The starting design was an 88-residue minibinder of three helices, set against the host attachment protein of Verrucomicrobium (the sequence used may be one domain of it).

Target: MKTPPLLIVADRGVIKTFMANGQQAGSVPQLADTIRIDEAHQKYQDIYTDQAGSFAKRGTGHVGNSTAERMHVDTEKETRIIRLIGEHVTELLDLHRPKKWGFAAPSDINGAILSHLSQAWTNAIEVNLTKDLTKESPAHLRDHFLAARGAA

Starting binder: SEEEKKLKKELKELIKKMAKEARKRLKDVKTKEEALKVIDEIFEKFGEEENELNQKVVAYYQARGKPVISVPYIVFLALKKVWKKLQQ

A model of the two together, with the target as the first chain:
Amino acid sequence: MKTPPLLIVADRGVIKTFMANGQQAGSVPQLADTIRIDEAHQKYQDIYTDQAGSFAKRGTGHVGNSTAERMHVDTEKETRIIRLIGEHVTELLDLHRPKKWGFAAPSDINGAILSHLSQAWTNAIEVNLTKDLTKESPAHLRDHFLAARGAA
Amino acid sequence: SEEEKKLKKELKELIKKMAKEARKRLKDVKTKEEALKVIDEIFEKFGEEENELNQKVVAYYQARGKPVISVPYIVFLALKKVWKKLQQ
């Protein structure tokens, strides 16, 4: 039993990407990327923008003036976070181009994130876990994905 | 810090070199599939320099308990943006 060669795990604050070097059963996946939502672009954004042309960071200094406006902004923030995760997952998949991959995210956002991916990428999912695995060690992460494959 | 500034400068220079190559090789590319193939070739051309810088960046942020954004990801986003601008 082997994990998928690429594993992407996410929650609302972070996206982690793991690569399974070697196809031996039980090998521990290697952490390749950690992307924190909203923080990731600040550290390298100036460098990225200079060479690729202008790409202004949209910092919205938005101030809600009513309860209804604040509720609307909160809903828009949730929708934007889910879209940003989907965009990062797509870019990671385009960078690594795995034949098959594994995904994990909390049950309340998992399907919404996947709805932002192309059908080709969703069809390539070998294991989808509706769990927040972003805080698990690589060995425990592996165990979660292996258990799901073994149960099938 | 002085070390972080040095790493940002190295990354900026690497992106500059790879973006220059991207502007030459991506100008006539029309599809995403072809663009990704060309980007792979550019990564191969600069692979030793990119890997070396990535190791430095990973070591720097890991030593400080901070999340690590890989150099390949940042460069990939930059090269894809070059291609998208060429399409306009």
């Amino acid at each position: 039993m082997k994990t998928p060669p690429l594993l992407i795990v996410a929650d609302r604050g972070v996206i982690k990407t793991f690569m399974a070097n070697g196809q031996q059963a039980g090998s521990v996946p290697q952490l390749a990327d950690t992307i924190r939502i909203d923080e990731a672009h600040q550290k390298y954004q100036d460098i990225y923008t200079d060479q690729a042309g202008s790409f202004a960071k949209r910092g919205t200094g938005h101030v809600g003036n009513s309860t209804a406006e604040r509720m609307h902004v909160d809903t828009e923030k949730e929708t934007r976070i889910i879209r940003l995760i989907g965009e990062h997952v797509t870019e990671l998949l385009d960078l690594h181009r795995p034949k098959k991959w594994g995904f994990a995210a909390p049950s309340d956002i998992n399907g919404a994130i996947l709805s932002h991916l192309s059908q080709a990428w969703t069809n390539a999912i070998e294991v989808n876990l509706t769990k927040d695995l972003t805080k698990e060690s690589p060995a425990h992460l592996r165990d979660h994905f292996l258990a799901a494959r073994g149960a099938a | 810090s002085e070390e972080e500034k040095k790493l940002k400068k190295e990354l900026k220079e690497l992106i500059k070199k790879m973006a220059k190559e991207a502007r030459k090789r991506l100008k006539d590319v029309k599809t995403k599939e072809e663009a990704l193939k060309v980007i792979d070739e550019i990564f191969e051309k600069f692979g030793e320099e990119e890997n070396e810088l990535n190791q430095k960046v990973v070591a720097y942020y890991q030593a400080r308990g901070k999340p690590v954004i890989s150099v390949p990801y940042i460069v990939f986003l930059a090269l894809k943006k070059v291609w998208k601008k060429l399409q306009q």

The binder's third helix laid Tyr73, Phe76 and Lys80 along the target helix bearing His88 to Leu95, and also reached target Tyr48 and Ala52. The preceding binder loop ran beside the target strand at Asp33 to Arg36. The second helix formed salt bridges with target Asp94 and Arg97, while the first touched target Ile47. All structures and effects described here were computed, by predicting each complex and scoring its interface, and none was measured.

The first design, Pro67Trp + Leu77Met + Lys81Leu, ranked worse than the start. In the binder loop, Trp67 kept proline's contacts with target Thr34 and Arg36 and added Glu39 and Lys43. On the third helix, Met77 kept the same partners and Leu81 added target Thr49. The broader contact did not explain the decline, and no one mutation could be blamed.

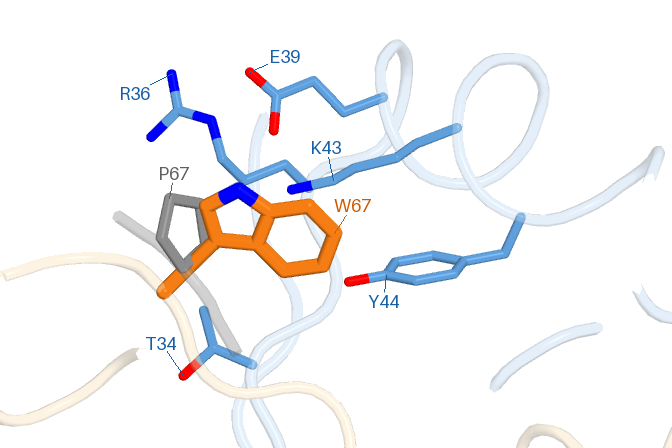
Pro67Trp is shown with the old side chain in gray, the new one in orange, and target Thr34, Arg36, Glu39 and Lys43 in blue. These views use one predicted model apiece and draw its polar contacts as dashes; the description keeps to bonds found in a majority of the models.

Tyr73Phe + Leu77Asp was far inferior by the score, and the binder could not be placed reliably. Binder Tyr73 had rested among target Ile35, His88, Glu91, Leu92 and Leu95, hydrogen-bonding to His88, while binder Leu77 lay against target Tyr48 and Glu91. Removing the hydroxyl, putting an acid beside a glutamate, or both may have been responsible.

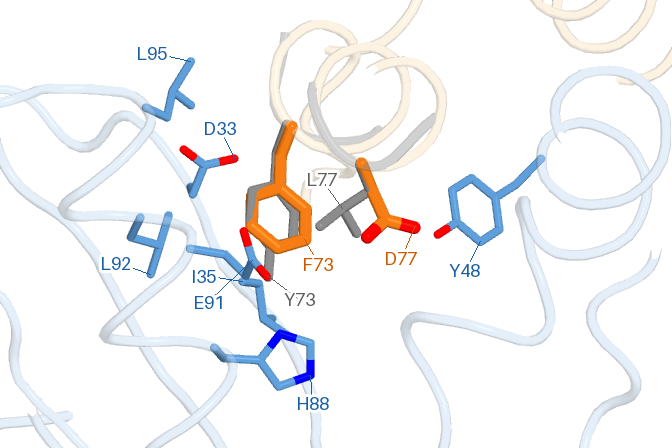
Tyr73Phe + Leu77Asp is laid onto the earlier pose, near target Tyr48, His88 and Glu91.

Ser70Asn had a large negative predicted effect. The asparagine in the binder loop still hydrogen-bonded to target Asp33 but lost serine's packing there. Nearby, binder Pro67 left target Thr34 and binder Val68 lost its backbone hydrogen bond to it, suggesting that the longer side chain unsettled the loop. A new salt bridge from binder Lys84 to target Glu91 did not compensate.

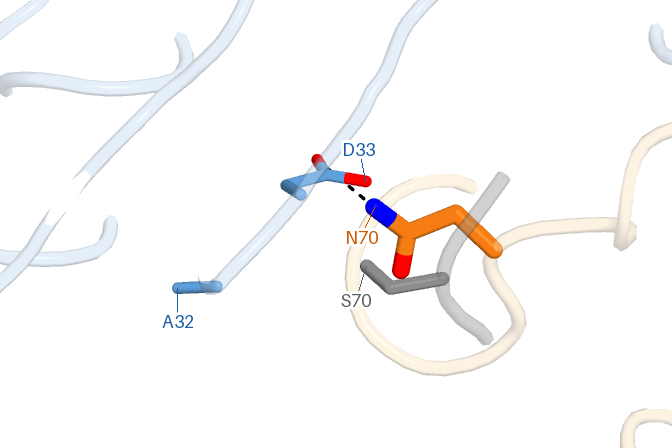
Ser70Asn is shown beside target Ala32 and Asp33.

Val57Ala left the ranking about unchanged. Neither residue at this second-helix position made lasting contact with the target. The hydrogen bond from binder Ser70 to target Asp33 disappeared, apparently at little cost, and the start remained the running best.

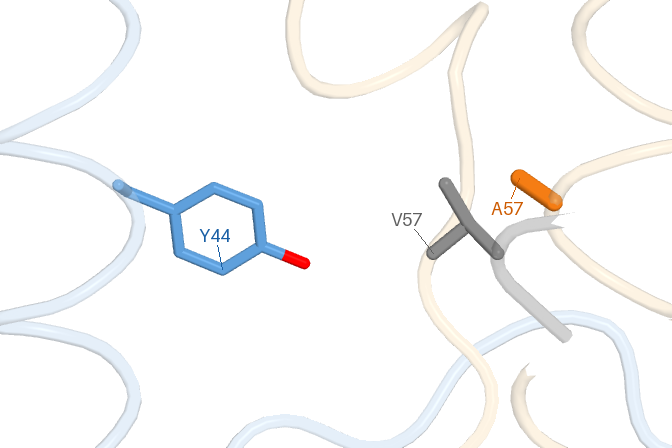
Val57Ala is shown with target Tyr44.

Pro72Leu ranked better and became the running best. Near the beginning of the third helix, proline had only grazed target Leu95, whereas leucine packed against it. The gain probably came from covering more of that hydrophobic side chain.

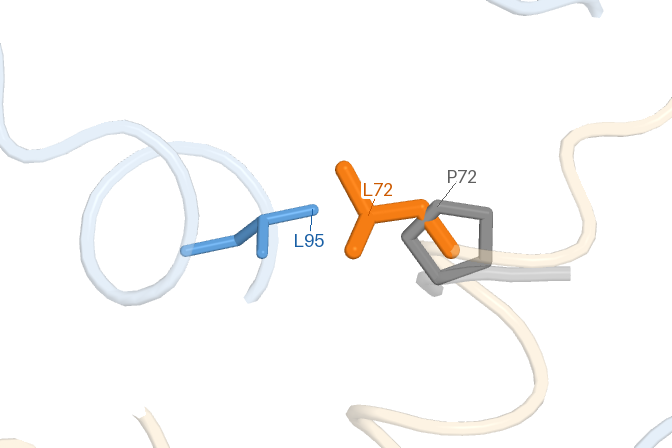
Pro72Leu is shown next to target Leu95.

For Arg23Tyr + Lys32Glu + Ile69Met, the predicted effect was positive, and all three were carried forward. On the first helix, Tyr23 hydrogen-bonded to the backbone of target Ala52, where arginine had had no regular partner. In the loop, isoleucine had only brushed the target strand. Met69 packed against target Ile35, Tyr44 and Gln45, and took over binder Val68's backbone bond to target Thr34. Binder Lys12 also gained a backbone hydrogen bond with target Gln51. Binder Glu32, however, replaced a salt bridge to target Asp94 with two neighboring negative charges. The new contacts plausibly outweighed this repulsion, though their shares were not separated.

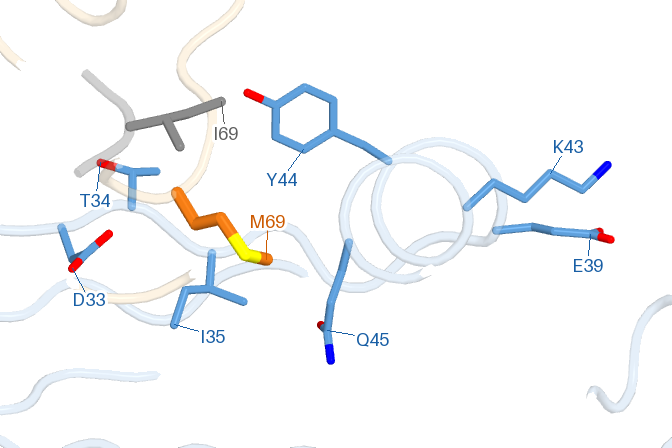
Ile69Met is shown among target Thr34, Ile35, Tyr44 and Gln45.

Ile15Met + Pro67Val + Tyr73Lys ranked far worse than the running best, with no dependable placement of the binder. Binder Ile15 had touched target Tyr48, Gln51 and Ala52, and binder Pro67 had touched target Thr34. A charged lysine in tyrosine's largely hydrophobic site was a likely cause, but it was not tested alone.

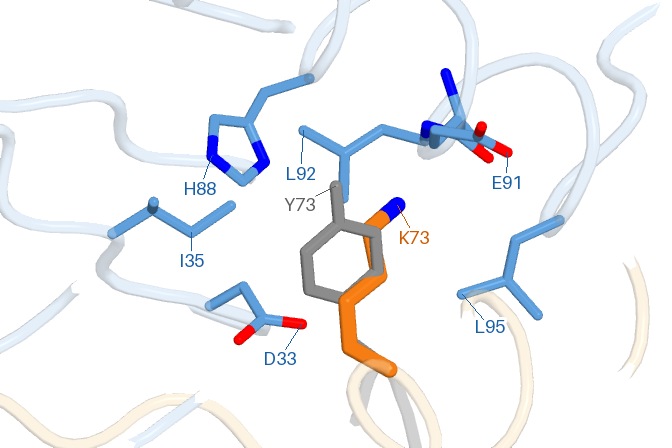
Tyr73Lys is overlaid on the earlier pose, among target Ile35, His88, Leu92 and Leu95.

The predicted effect of Leu11Phe + Leu36Trp + Tyr73Trp was strongly negative, and the arrangement of the complex became uncertain. Each mutation enlarged a binder residue already in contact: Leu11 with target Tyr48, Leu36 with target Asp94 and Arg97, and Tyr73 with the site around target His88. Crowding was a reasonable inference.

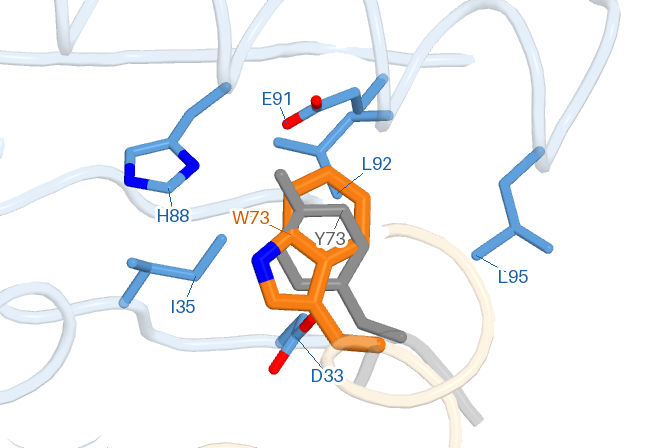
Tyr73Trp is shown with target Ile35, His88, Glu91 and Leu92.

By the score, Asp40Trp + Leu72Tyr + Lys80His was much inferior, and it gave no trustworthy pose. It removed the charges with which binder Asp40 had paired with target Arg97, and binder Lys80 with target Glu91 and Asp94. It also put a bulkier residue at the contact with target Leu95. Any of these changes could have contributed.

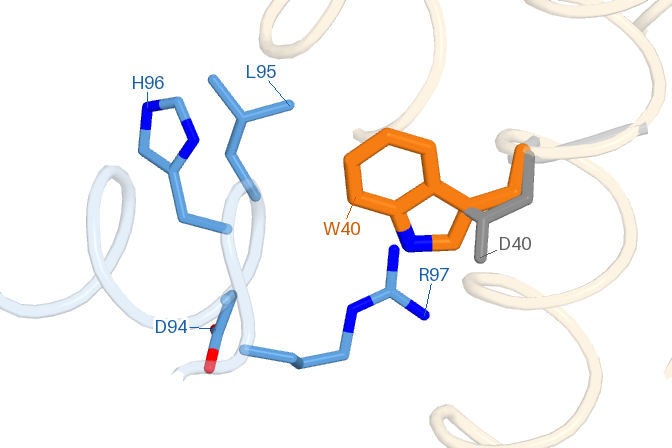
Asp40Trp is laid onto the earlier pose, near target Asp94, His96 and Arg97.

Lys12Ile + Phe76Met ranked far worse and left the binder's position unresolved. Binder Lys12 had lain against target Tyr48 and Gln51, while the ring of binder Phe76 had covered target Glu91, Asp94 and Leu95. A branched isoleucine may have lacked lysine's reach, or a flexible methionine the ring's broad face.

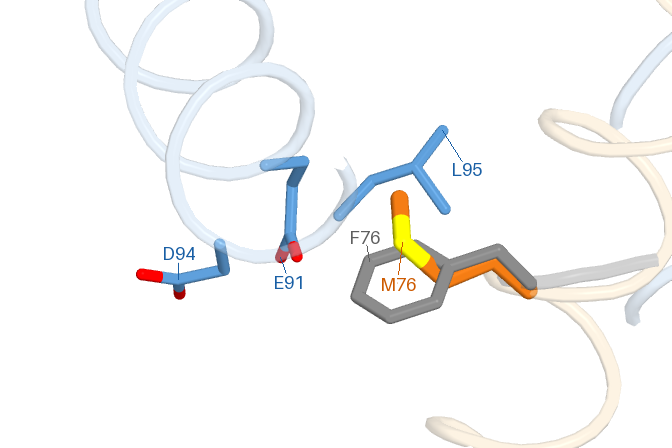
Phe76Met is superimposed on the earlier pose, beside target Glu91, Asp94 and Leu95.

Lys80Arg came out about level with the running best and was not kept. Arginine preserved the salt bridges to target Glu91 and Asp94 and added packing against the latter, so either positive side chain seemed to serve. Elsewhere, binder Met69 lost its backbone bond to target Thr34, and binder Ile74 its contact with target Tyr44.

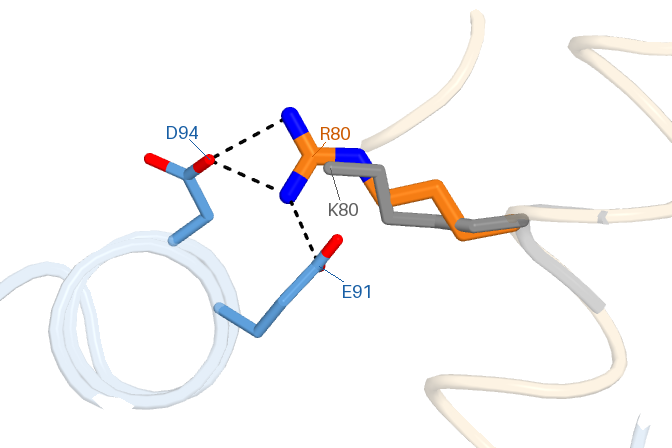
Lys80Arg is shown with target Glu91 and Asp94.

Leu36Pro + Leu72Met + Lys85Asn had a large negative predicted effect. Binder Pro36 lost leucine's packing on target Asp94 and scarcely reached Arg97. Binder Asn85 gave up target Gly53, while binder Met72 still met target Leu95. The pose moved, and binder Leu11, Lys12 and Ile15 all came away from target Tyr48. Proline, which lacks the backbone hydrogen a helix needs, may have distorted the second helix, although its part was not isolated.

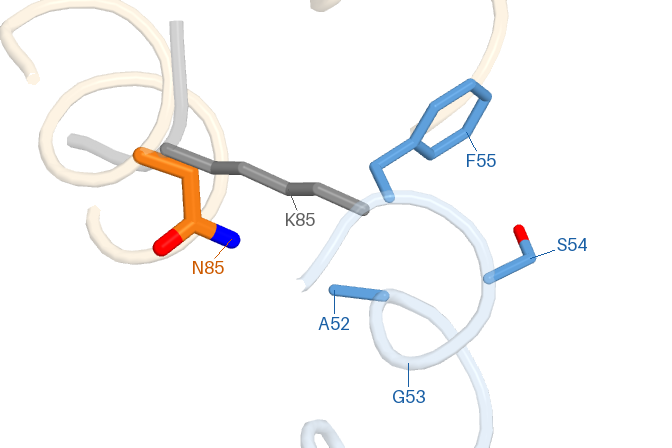
Lys85Asn is shown near target Ala52, Gly53, Ser54 and Phe55.

Leu72Met + Phe76Leu + Val82Ile ranked much worse, and no reliable complex emerged. On the binder's third helix, Leu72 and Phe76 had shared target Leu95, and Val82 had touched target Ala52. All three replacements stayed hydrophobic, which suggested that shape mattered too, perhaps that of the ring at position 76.

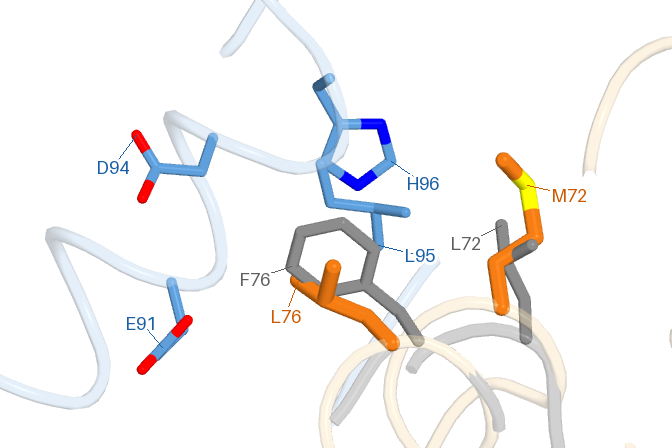
Leu72Met + Phe76Leu is shown with target Glu91, Asp94, Leu95 and His96.

Glu32Lys + Ser70Thr was superior by the score and became the running best. Restoring binder Lys32 turned the repulsion with target Asp94 back into a salt bridge. Binder Thr70 kept serine's hydrogen bonds to target Asp33 and, with an extra methyl group, also packed against it. The backbone bond to target Thr34 returned from binder Met69 to Val68, and binder Pro67 regained target Arg36, though some contacts with target Tyr44 were lost. Either mutation or both could have supplied the gain.

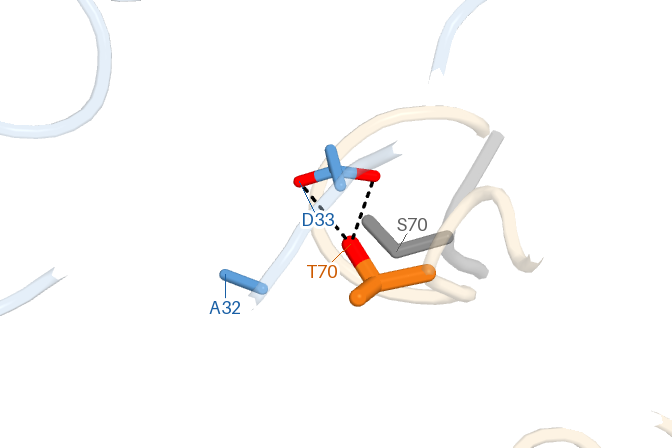
Ser70Thr is shown beside target Ala32 and Asp33.

With Lys16Ser, the predicted effect was about neutral, and the mutation was dropped. This first-helix lysine had only skimmed target Gln51, so a serine with no lasting contact apparently gave up little.

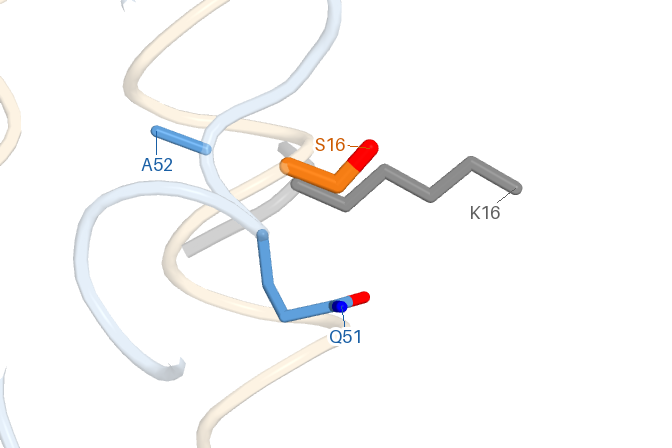
Lys16Ser is shown near target Gln51 and Ala52.

Lys80Gln was far inferior by the score. The neutral glutamine lost both salt bridges and made only faint contact with target Glu91 and Asp94. The binder shifted, and its Lys32 stopped packing against target Asp94. Since arginine had been tolerated here, the missing positive charge was the likely cause.

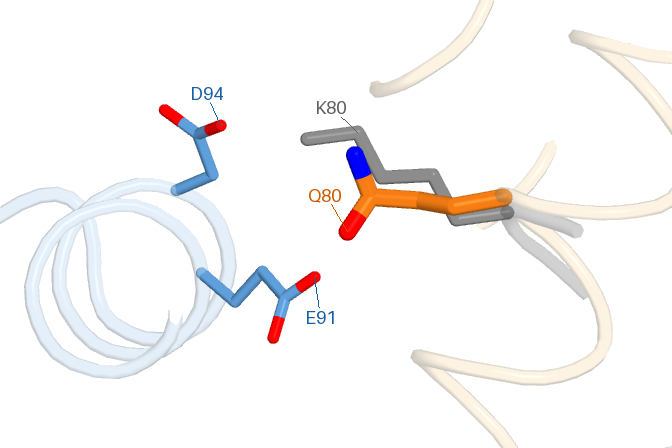
Lys80Gln is shown with target Glu91 and Asp94.

Ile74Tyr ranked far worse. On the third helix, isoleucine had rested against target Tyr48, whereas tyrosine met target Tyr44 and Gln45 instead. Neighboring binder Tyr73 also lost touch with target Asp33. The ring probably could not fit where the compact side chain had sat.

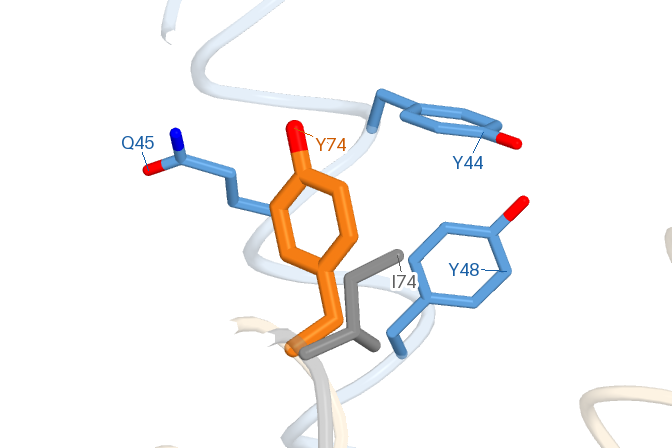
Ile74Tyr is shown among target Tyr44, Gln45 and Tyr48.

For Leu11Ile, the predicted effect was strongly negative, and the binder's placement became doubtful. Binder Leu11 had packed against target Tyr48. Isoleucine is the same size but branches nearer the backbone, which may have disturbed that fit or the first helix itself. The contacts alone did not explain so large a loss.

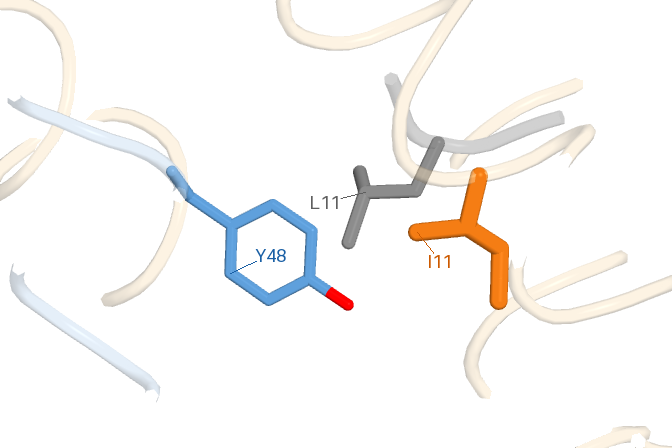
Leu11Ile is laid onto the earlier pose, beside target Tyr48.

Tyr73Phe + Phe76Met ranked much worse and produced no credible pose. It removed both the hydroxyl that had bonded to target His88 and the ring that had covered target Glu91, Asp94 and Leu95. Each mutation had appeared in an earlier, far inferior design, but neither was tried alone.

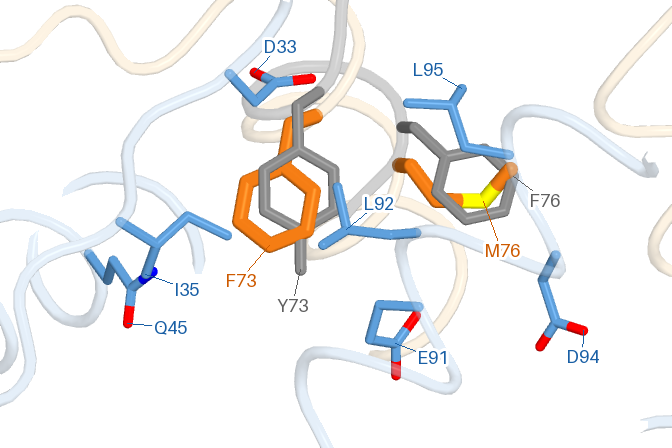
Tyr73Phe + Phe76Met is shown with target Ile35, Glu91, Leu92, Asp94 and Leu95.

The best design overall was the one produced by Glu32Lys + Ser70Thr. It differed from the start by Arg23Tyr + Ile69Met + Ser70Thr + Pro72Leu, with position 32 back at lysine. It ranked far better than the start, and its interface was predicted with confidence.

Final binder: SEEEKKLKKELKELIKKMAKEAYKRLKDVKTKEEALKVIDEIFEKFGEEENELNQKVVAYYQARGKPVMTVLYIVFLALKKVWKKLQQ

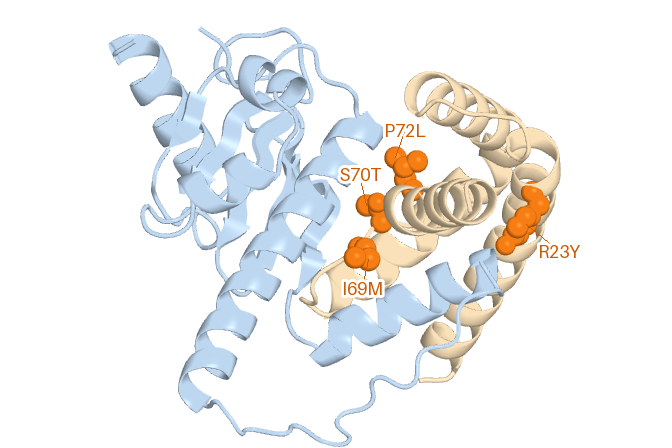
The final complex is shown with the target in pale blue, the binder in pale orange, and the side chains that differ from the start as orange spheres.

Along the target helix from His88 to Leu95, the predictions favored hydrophobic cover bordered by complementary charges. Leucine at binder position 72 improved on proline against target Leu95, and position 80 needed lysine or arginine facing target Glu91 and Asp94. Binder Tyr73 and Phe76 formed the center of this patch, and every design replacing either fared far worse, though always with accompanying mutations. At its edge, the best design paired binder Lys32 with target Asp94 and binder Asp40 with target Arg97, with binder Leu36 touching both partners.

Around target Tyr48, the predictions favored particular aliphatic shapes: leucine at binder position 11 and isoleucine at 74. Beside target Asp33, they favored a small hydroxyl side chain at binder position 70. Binder Met69 against target Ile35 and Gln45, and binder Tyr23 bonded to the backbone of target Ala52 and Gly53, were supported only jointly. The clearest things to avoid were a neutral residue at binder position 80, asparagine at 70, a large ring at 74 and isoleucine at 11. On less direct evidence, the predictions also disfavored an acid at 77 and proline at 36.